Designing an antibody Fv against a Nitriliruptor DUF952 protein

The target is a DUF952 domain-containing protein from Nitriliruptor, and the sequence used here may be just one domain of it.

Target sequence: MLVEQPVTPILHIAVATEWEAAGSSYAPPAFTEDGFVHCSAPHQIATVADARFAGREDLVVLTIDSTRLTAPVVWEDLADEGQQFPHVYGPIDRTAVLEARPYRPGPDGRFPRPL

The binder is an antibody Fv, and it starts as: VH: QVQLTESGPGLVAPSQSLSITCTVSGFPLASYWMHWVRQPPGKGLEWLVVILTIGITSYNSALKSRLSISKDNSKSQVFLKMNSLQTDDTAMYYCARGQAFLYWGQGTTLTVSS VL: DIELTQSPATLSVTPGDSVSLSCRASQSVTNNLHWYQQKSHESPRLLIKYASTLGSGIPSRFSGSGSGTDFTLSINSVETEDFGMYFCQQSRKFPYTFGGGTKLEIK

Folding the sequences together gives this model.
Amino acid sequence: MLVEQPVTPILHIAVATEWEAAGSSYAPPAFTEDGFVHCSAPHQIATVADARFAGREDLVVLTIDSTRLTAPVVWEDLADEGQQFPHVYGPIDRTAVLEARPYRPGPDGRFPRPL
Amino acid sequence: QVQLTESGPGLVAPSQSLSITCTVSGFPLASYWMHWVRQPPGKGLEWLVVILTIGITSYNSALKSRLSISKDNSKSQVFLKMNSLQTDDTAMYYCARGQAFLYWGQGTTLTVSS
Amino acid sequence: DIELTQSPATLSVTPGDSVSLSCRASQSVTNNLHWYQQKSHESPRLLIKYASTLGSGIPSRFSGSGSGTDFTLSINSVETEDFGMYFCQQSRKFPYTFGGGTKLEIK
């Protein structure tokens, strides 16, 4: 008998207007050059936000059920930093997005961990 | 321990084809991007091609018609083929991993000469 | 294709000098710019990744700075083992490209 493990969602930081403008699937503008959508585990995302989105207040964090994605999810360490990040090699179907929540820095200028 | 090792024919006549292999160890090939880079004697580095984790490829624009890349994840091998060899294809050929290349092979020399 | 222009082509210095090497991109590469050292008969060695992050096992006398189109590799107090070729490489978009290199040689 197999015991199913809880599925931890993966997260993506999107520009709110780009997420709102997307149809049945979403990809950030950079997808055409990157070849995948950058995602994070919950413990990774605040660091990513501070590094890449400092001072931005026009963002949403997408909570994604990776089991609903049609595109492959590959955990890889392209930067050789000693940790892997989930990369989605295709657009994100809106049906895989469990929640889109405004995401902005706290009073100290740092992004809070959303989960 | 991560290792990359190139192997190839060494000497090839003009107009023939090159086939070289990068054998990797210490990491699962299926989880990393792999590249070929060459260096003619006394000259700079020239990026040739990448194969992404899911098998998508991208090629040097000037060489695209002559190059192909493939891999066998179960054998931990990446393959480069180059057709219609010319003497100016003489170079050291390296495989490398990632976006910033922390890991390189030692290279294999190709000489194209009659 | 994104062109990387390195300057100077050759830099002659005495051990102990501090030096800076330049790499300029034809369009923005954000921080996707990496620096390599290559000694005679060796594979390239990653020095700096993503403009300013020191590579694994690289001495702290090496540092990188810049973003967008203008990048600098700095070596504080050059040692005899530092002589060789230095290349920049961008990973912003395919095809990846290298600069033409800077030769660091003993005066």
């Amino acid at each position: 008998m197999l015991v199913e493990q809880p599925v931890t969602p993966i997260l993506h930081i999107a520009v709110a207007t780009e997420w709102e403008a997307a149809g049945s699937s979403y990809a950030p503008p950079a997808f055409t050059e990157d070849g995948f959508v950058h995602c994070s585990a919950p413990h990774q995302i605040a660091t990513v936000a501070d590094a890449r989105f400092a001072g931005r207040e026009d963002l949403v964090v997408l909570t994604i059920d990776s089991t609903r994605l049609t595109a492959p999810v590959v955990w890889e360490d392209l930067a050789d930093e000693g940790q892997q990040f989930p990369h989605v090699y295709g657009p994100i179907d809106r049906t895989a997005v469990l929640e889109a929540r405004p995401y902005r820095p706290g009073p100290d200028g740092r992004f809070p961990r959303p989960l | 321990q991560v290792q990359l090792t190139e192997s190839g024919p060494g000497l090839v006549a003009p107009s023939q084809s090159l086939s070289i292999t990068c054998t990797v160890s210490g990491f699962p090939l299926a989880s990393y991007w792999m590249h070929w880079v060459r260096q003619p004697p006394g000259k700079g580095l020239e990026w040739l091609v990448v194969i992404l984790t899911i098998g998508i490829t991208s090629y040097n624009s000037a060489l695209k018609s002559r190059l192909s890349i493939s891999k066998d994840n179960s054998k931990s091998q990446v393959f480069l083929k180059m057709n219609s060899l010319q003497t100016d294809d003489t170079a050291m050929y390296y495989c490398a991993r990632g976006q910033a290349f922390l890991y390189w092979g030692q290279g294999t020399t190709l000489t194209v000469s009659s | 294709d994104i062109e990387l222009t390195q300057s100077p082509a050759t830099l002659s210095v005495t051990p102990g000098d501090s030096v800076s090497l330049s790499c300029r991109a034809s369009q923005s590469v954000t921080n996707n710019l990496h620096w390599y050292q290559q000694k005679s008969h060796e594979s390239p060695r990653l020095l700096i990744k993503y403009a300013s992050t020191l590579g694994s096992g690289i001495p702290s006398r090496f540092s990188g700075s810049g973003s967008g189109t203008d990048f600098t590799l700095s070596i504080n107090s050059v040692e005899t083992e530092d002589f060789g070729m230095y290349f920049c490489q961008q990973s912003r978009k395919f095809p990846y490209t290298f600069g033409g290199g800077t030769k660091l040689e003993i005066k």

The site takes in helical residues A30, E33 and D34, strand residues V74, W75 and E76, and loop residues F36, P72, D77 to D80, Q84 and Y89. It mixes acidic side chains with hydrophobic and aromatic ones. Target residues have no prefix, while H: and L: mark the binder's heavy and light chains, numbered sequentially along each chain rather than by an antibody scheme.

At the start, H:W33, H:T53 and H:I54 gather around Y89, CDR-H3 lies along L78 and D80, and CDR-L3 faces E33 and D34. Each design mutates the reference, meaning the best design so far, and is compared with it. All structures and binding effects here are model predictions, so experiments could show something different.

Flag on H:I54L with H:R97K: a possible large loss of affinity. In the reference, H:I54 in CDR-H2 packs against Y89 and H:R97 in CDR-H3 forms a salt bridge with D80. Both mutations look conservative, but leucine branches at a different carbon and lysine has a more compact charged group. The model cannot place this design reliably, so there are no new contacts to read, and the pair alone does not tell us which mutation is responsible.

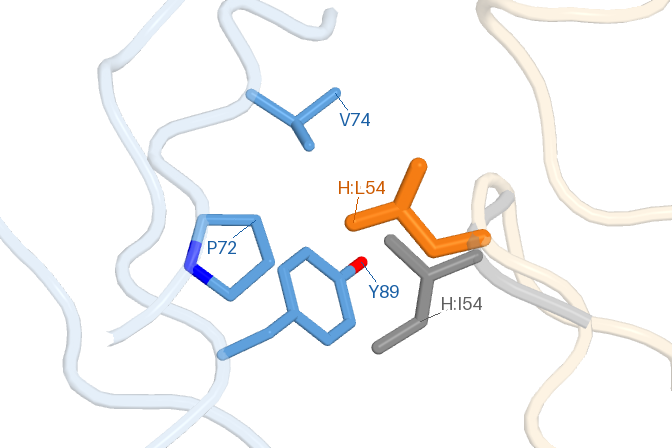
H:I54L beside P72, V74 and Y89, with the old side chain in gray, the new one in orange and target residues in blue. Throughout, dashed lines are the polar contacts of just the one model drawn; the text counts only contacts that most of the models share.

Here's my read on H:Q99H: probably no real difference in predicted affinity. This CDR-H3 residue lies against L78 and makes a backbone-to-backbone hydrogen bond with it, and histidine keeps both interactions. A main-chain bond needs no particular side chain, which may explain the tolerance. The reference stays as it is.

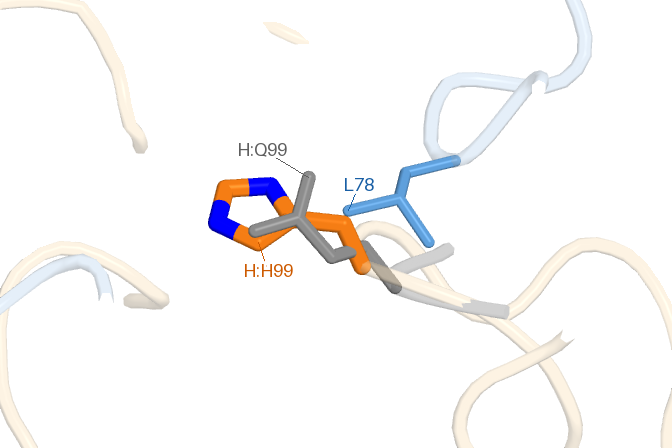
H:Q99H beside L78.

Let's talk about H:S31L with L:K93L. The pair is predicted to hurt binding badly. H:S31 in CDR-H1 only grazes E76, and L:K93 in CDR-L3 rests against E33. Both mutations put a hydrophobic side chain in place of a polar one near an acidic residue, which could be a poor match. No dependable bound structure emerges to check that idea, and the pair is dropped.

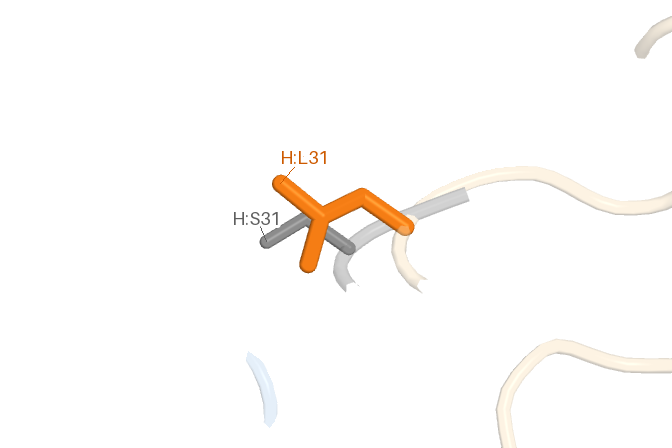
H:S31L, with no target residue near enough to be drawn.

If H:R97K is tested alone, the prediction is that it comes out far behind the reference. The arginine forms a salt bridge with D80, whereas the lysine version has no trustworthy pose. Positive charge by itself seems insufficient, perhaps because the site needs the reach and broad hydrogen-bonding face of the guanidinium group. This mutation is enough to account for the earlier result with H:I54L, leaving that leucine's effect unknown.

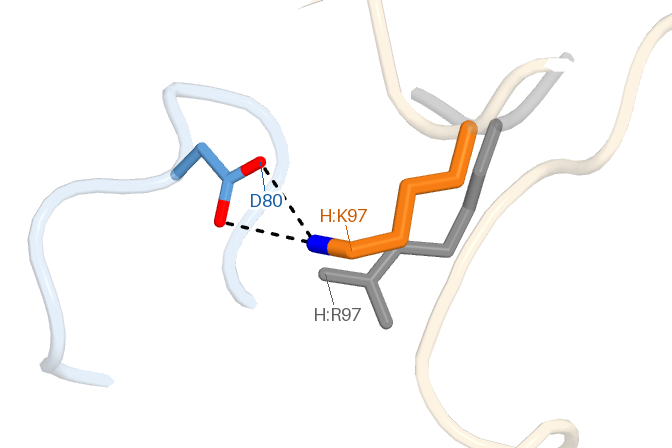
H:R97K beside D80.

H:G98N probably improves binding, according to the model. The glycine in CDR-H3 makes only glancing contact with L78. Asparagine packs against L78 and D80 and hydrogen bonds to D80 and the backbone of D77, although the backbone bond between H:Q99 and L78 is lost. A short amide seems well suited to this acidic loop, filling space and offering hydrogen-bond donors where there was no side chain. This design becomes the reference.

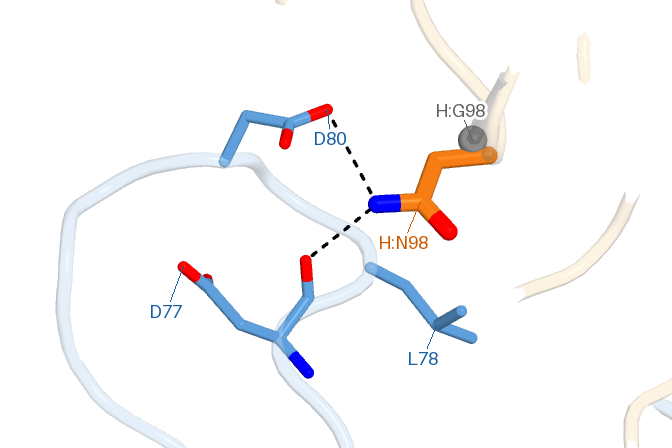
H:G98N among D77, L78 and D80.

Flag on L:K93L alone: a possible loss of affinity. In the current reference the lysine only brushes E33, while leucine packs against it. Closer contact evidently need not help, perhaps because it sets a nonpolar group against a carboxylate. The predicted loss is milder than for the pair with H:S31L, hinting that the serine mutation contributed there, though the reference has since changed. The lysine stays.

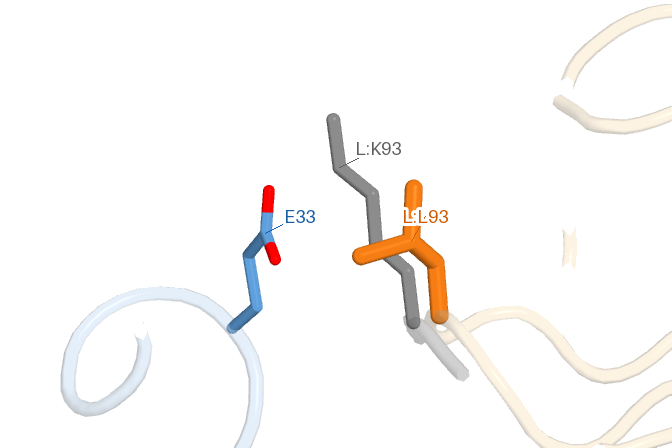
L:K93L beside E33.

Here's my read on H:I54E with L:R92Q: probably a large loss in predicted affinity. H:I54 packs on Y89, and L:R92 in CDR-L3 lies against E33 and forms salt bridges with E33 and D34. The pair puts a charge at a hydrophobic contact and removes the charge that complements the acidic helix. Either could be costly, and with no reliable pose the two cannot be separated.

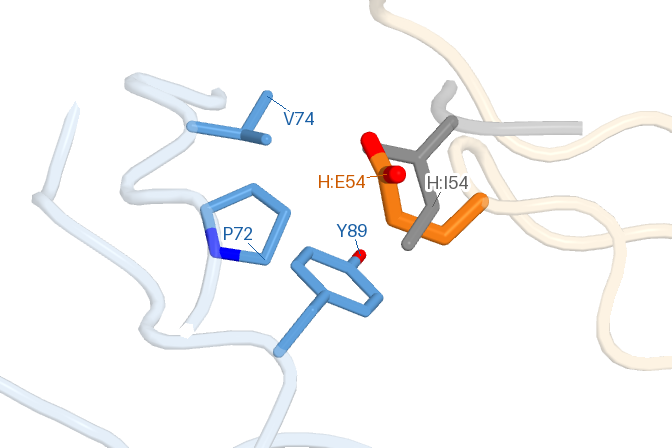
H:I54E near P72, V74 and Y89.

Let's talk about H:I54D with H:L102Y. These are expected to weaken binding sharply, and the model finds no convincing placement. Aspartate replaces the isoleucine against Y89, while a larger aromatic replaces a CDR-H3 leucine that now just skims D80. An acid at H:54 plausibly suits neither the nonpolar patch nor the negatively charged site around it. Still, H:I54 is never mutated alone, so that remains an inference.

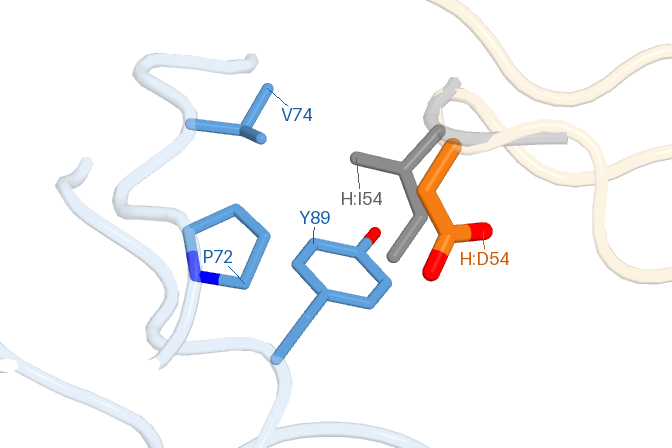
H:I54D near P72, V74 and Y89.

If H:W33H with H:Q99N is tested, it is predicted to fall far behind the reference. H:W33 in CDR-H1 packs against F36 and L78 and hydrogen bonds to Y89, while H:Q99 rests on L78. Both replacements are smaller, and the resulting pose is too uncertain to interpret. Losing the broad indole ring is the likelier cause, since H:99 has already tolerated histidine, but asparagine there is not tried separately.

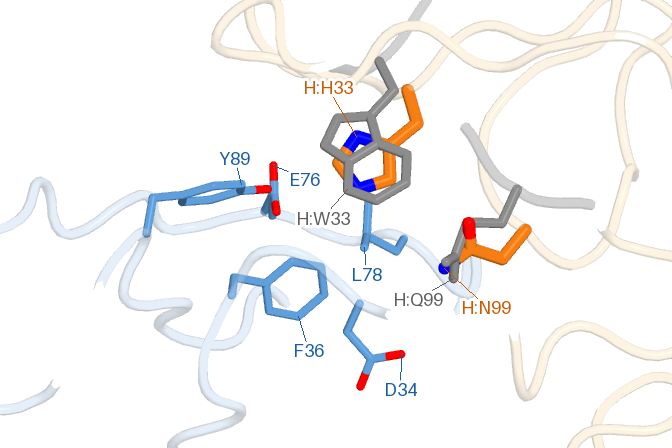
H:W33H and H:Q99N, with D34, F36, E76, L78 and Y89.

L:G55A with L:F94K probably improves binding in the model. L:55 in CDR-L2 has no consistent contact with the target before or after. L:F94 in CDR-L3 has none either, but the lysine comes into light contact with E33 and D34. Extra positive charge near that acidic pair is a plausible benefit, although an indirect effect of the alanine cannot be excluded. Both mutations enter the reference.

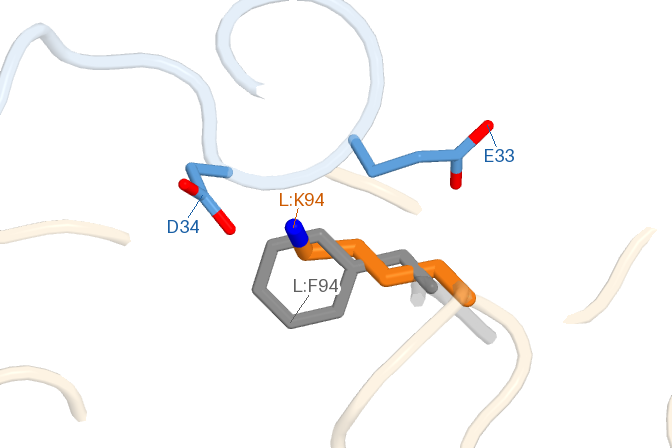
L:F94K near E33 and D34.

Flag on H:A100N: a possible large drop in affinity. The CDR-H3 alanine sits at the fringe of D80. Asparagine packs against A79 and hydrogen bonds to its backbone, and L:K94 gains a backbone hydrogen bond to E33. These contacts look favorable and do not explain the outcome. The alanine is retained.

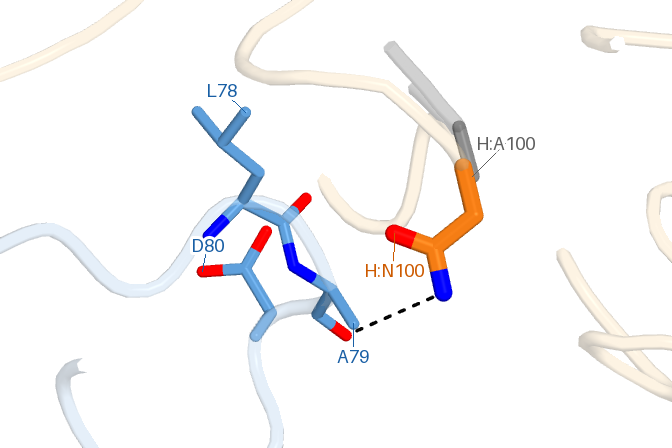
H:A100N beside L78, A79 and D80.

Here's my read on H:A100R: probably a large loss in computed affinity. Arginine trades the alanine's faint contact with D80 for the same interactions with A79 that asparagine makes. Elsewhere, H:Y103 packs on D80, the framework residue L:K49 forms a salt bridge with E81, and L:K94 again bonds to E33. However, L:K49 loses its hydrogen bonds to the backbone of A79 and D80, and H:T53 stops packing on V74. Since a neutral and a charged replacement both fare poorly, H:100 may have little room for anything larger than alanine.

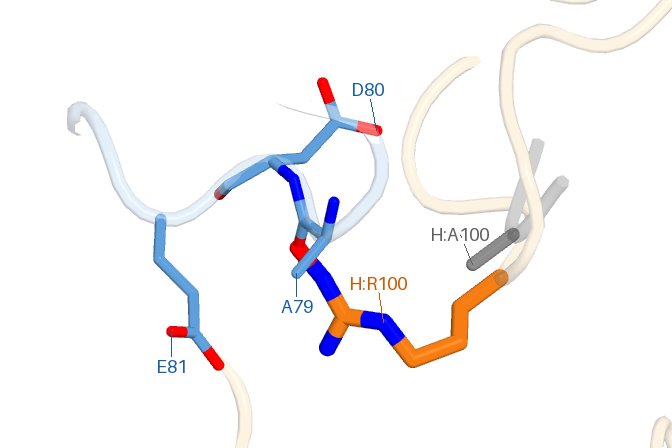
H:A100R beside A79, D80 and E81.

Let's talk about H:T53G with L:K93P. Together they are predicted to help binding. H:T53 in CDR-H2 packs on V74 and hydrogen bonds to E76, whereas glycine only grazes E76. Proline likewise touches E33 more lightly than the lysine does. Meanwhile H:S31 gains hydrogen bonds to Q84 and the backbone of W75, plus a backbone-to-backbone bond with D77. H:Q99 loosens from L78, L:Y50 stops packing on A79, and L:K49 loses its bond to the D80 backbone.

The binder appears to resettle toward CDR-H1. Glycine may make room for that shift and proline may stiffen CDR-L3, but neither can be credited alone. The pair is carried into the reference.

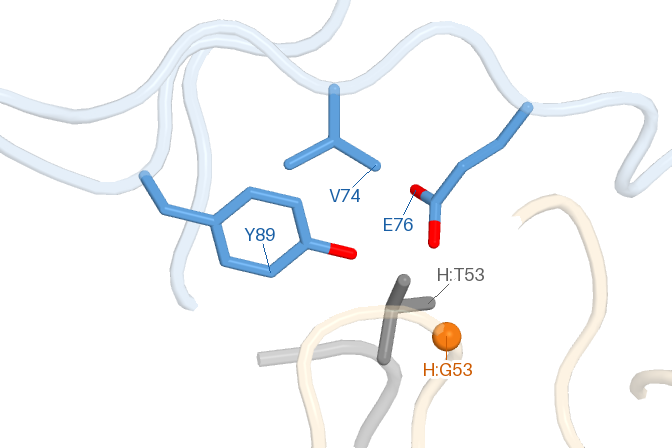
H:T53G near V74, E76 and Y89.

If H:Q99H with L:A51R is tested, it is expected to come out about level with the reference. Histidine restores packing on L78, while L:51 in CDR-L2 stays out of steady contact. L:K49 regains its bond to the D80 backbone, L:Y50 packs on A79 and L:P93 packs on E33, but the new H:S31 hydrogen bonds disappear. The two sets of contacts seem to be roughly interchangeable, and the reference is unchanged.

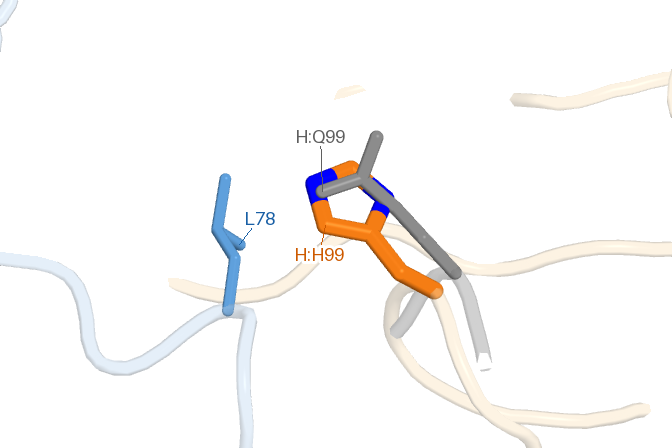
H:Q99H beside L78.

H:L102G probably makes no difference to predicted binding. Leucine and glycine both have only marginal contact with D80, which suggests that this side chain contributes little to the interface. The leucine is kept.

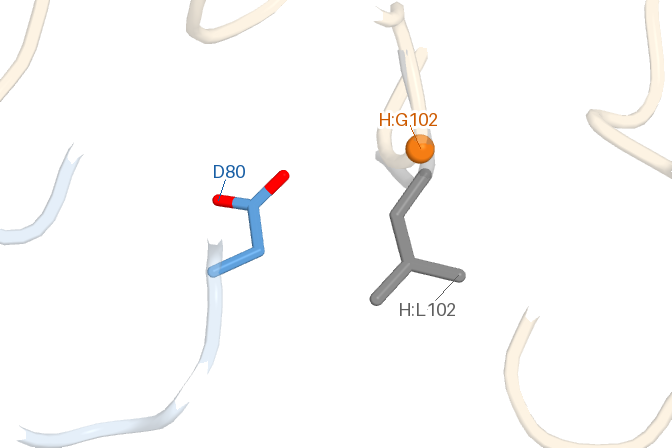
H:L102G near D80.

The best design overall carries H:T53G, H:G98N, L:G55A, L:K93P and L:F94K. It is predicted to bind far better than the starting Fv, and its interface is modelled with confidence.

Final sequence: VH: QVQLTESGPGLVAPSQSLSITCTVSGFPLASYWMHWVRQPPGKGLEWLVVILGIGITSYNSALKSRLSISKDNSKSQVFLKMNSLQTDDTAMYYCARNQAFLYWGQGTTLTVSS VL: DIELTQSPATLSVTPGDSVSLSCRASQSVTNNLHWYQQKSHESPRLLIKYASTLASGIPSRFSGSGSGTDFTLSINSVETEDFGMYFCQQSRPKPYTFGGGTKLEIK

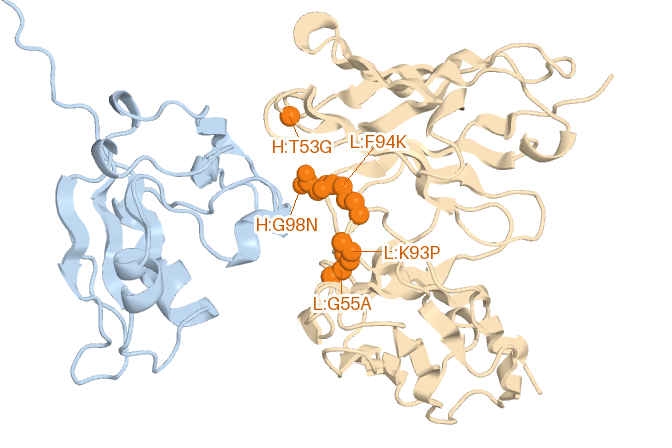
The final complex, with the target in pale blue, the binder in pale orange and side chains that differ from the start as orange spheres.

The predictions favor a binder that meets the acidic loop with arginine at H:97, forming a salt bridge to D80, and a short amide at H:98, bonding to D80 and the backbone of D77 and L78. These are the best-supported preferences because each is tested alone. The nonpolar patch appears to want tryptophan at H:33 against F36 and L78, with hydrogen bonds to E76 and Y89. It also takes aliphatic side chains, with H:L52 on Y89 and H:I54 on P72, V74 and Y89. Polar H:S31 and H:Y32 bond to the stretch around D77. At the helix, the favored design keeps L:R92 against E33 and D34 and adds lysine at L:94. Glycine at H:53 and proline at L:93 are favored as a pair.

The predictions argue against lysine at H:97, enlarging H:A100 and leucine at L:93. Evidence from paired mutations also cautions against acids at H:54, a smaller ring at H:33, leucine at H:31 and removing the charge at L:92. Histidine at H:99 and glycine at H:102 are tolerated, with no predicted gain.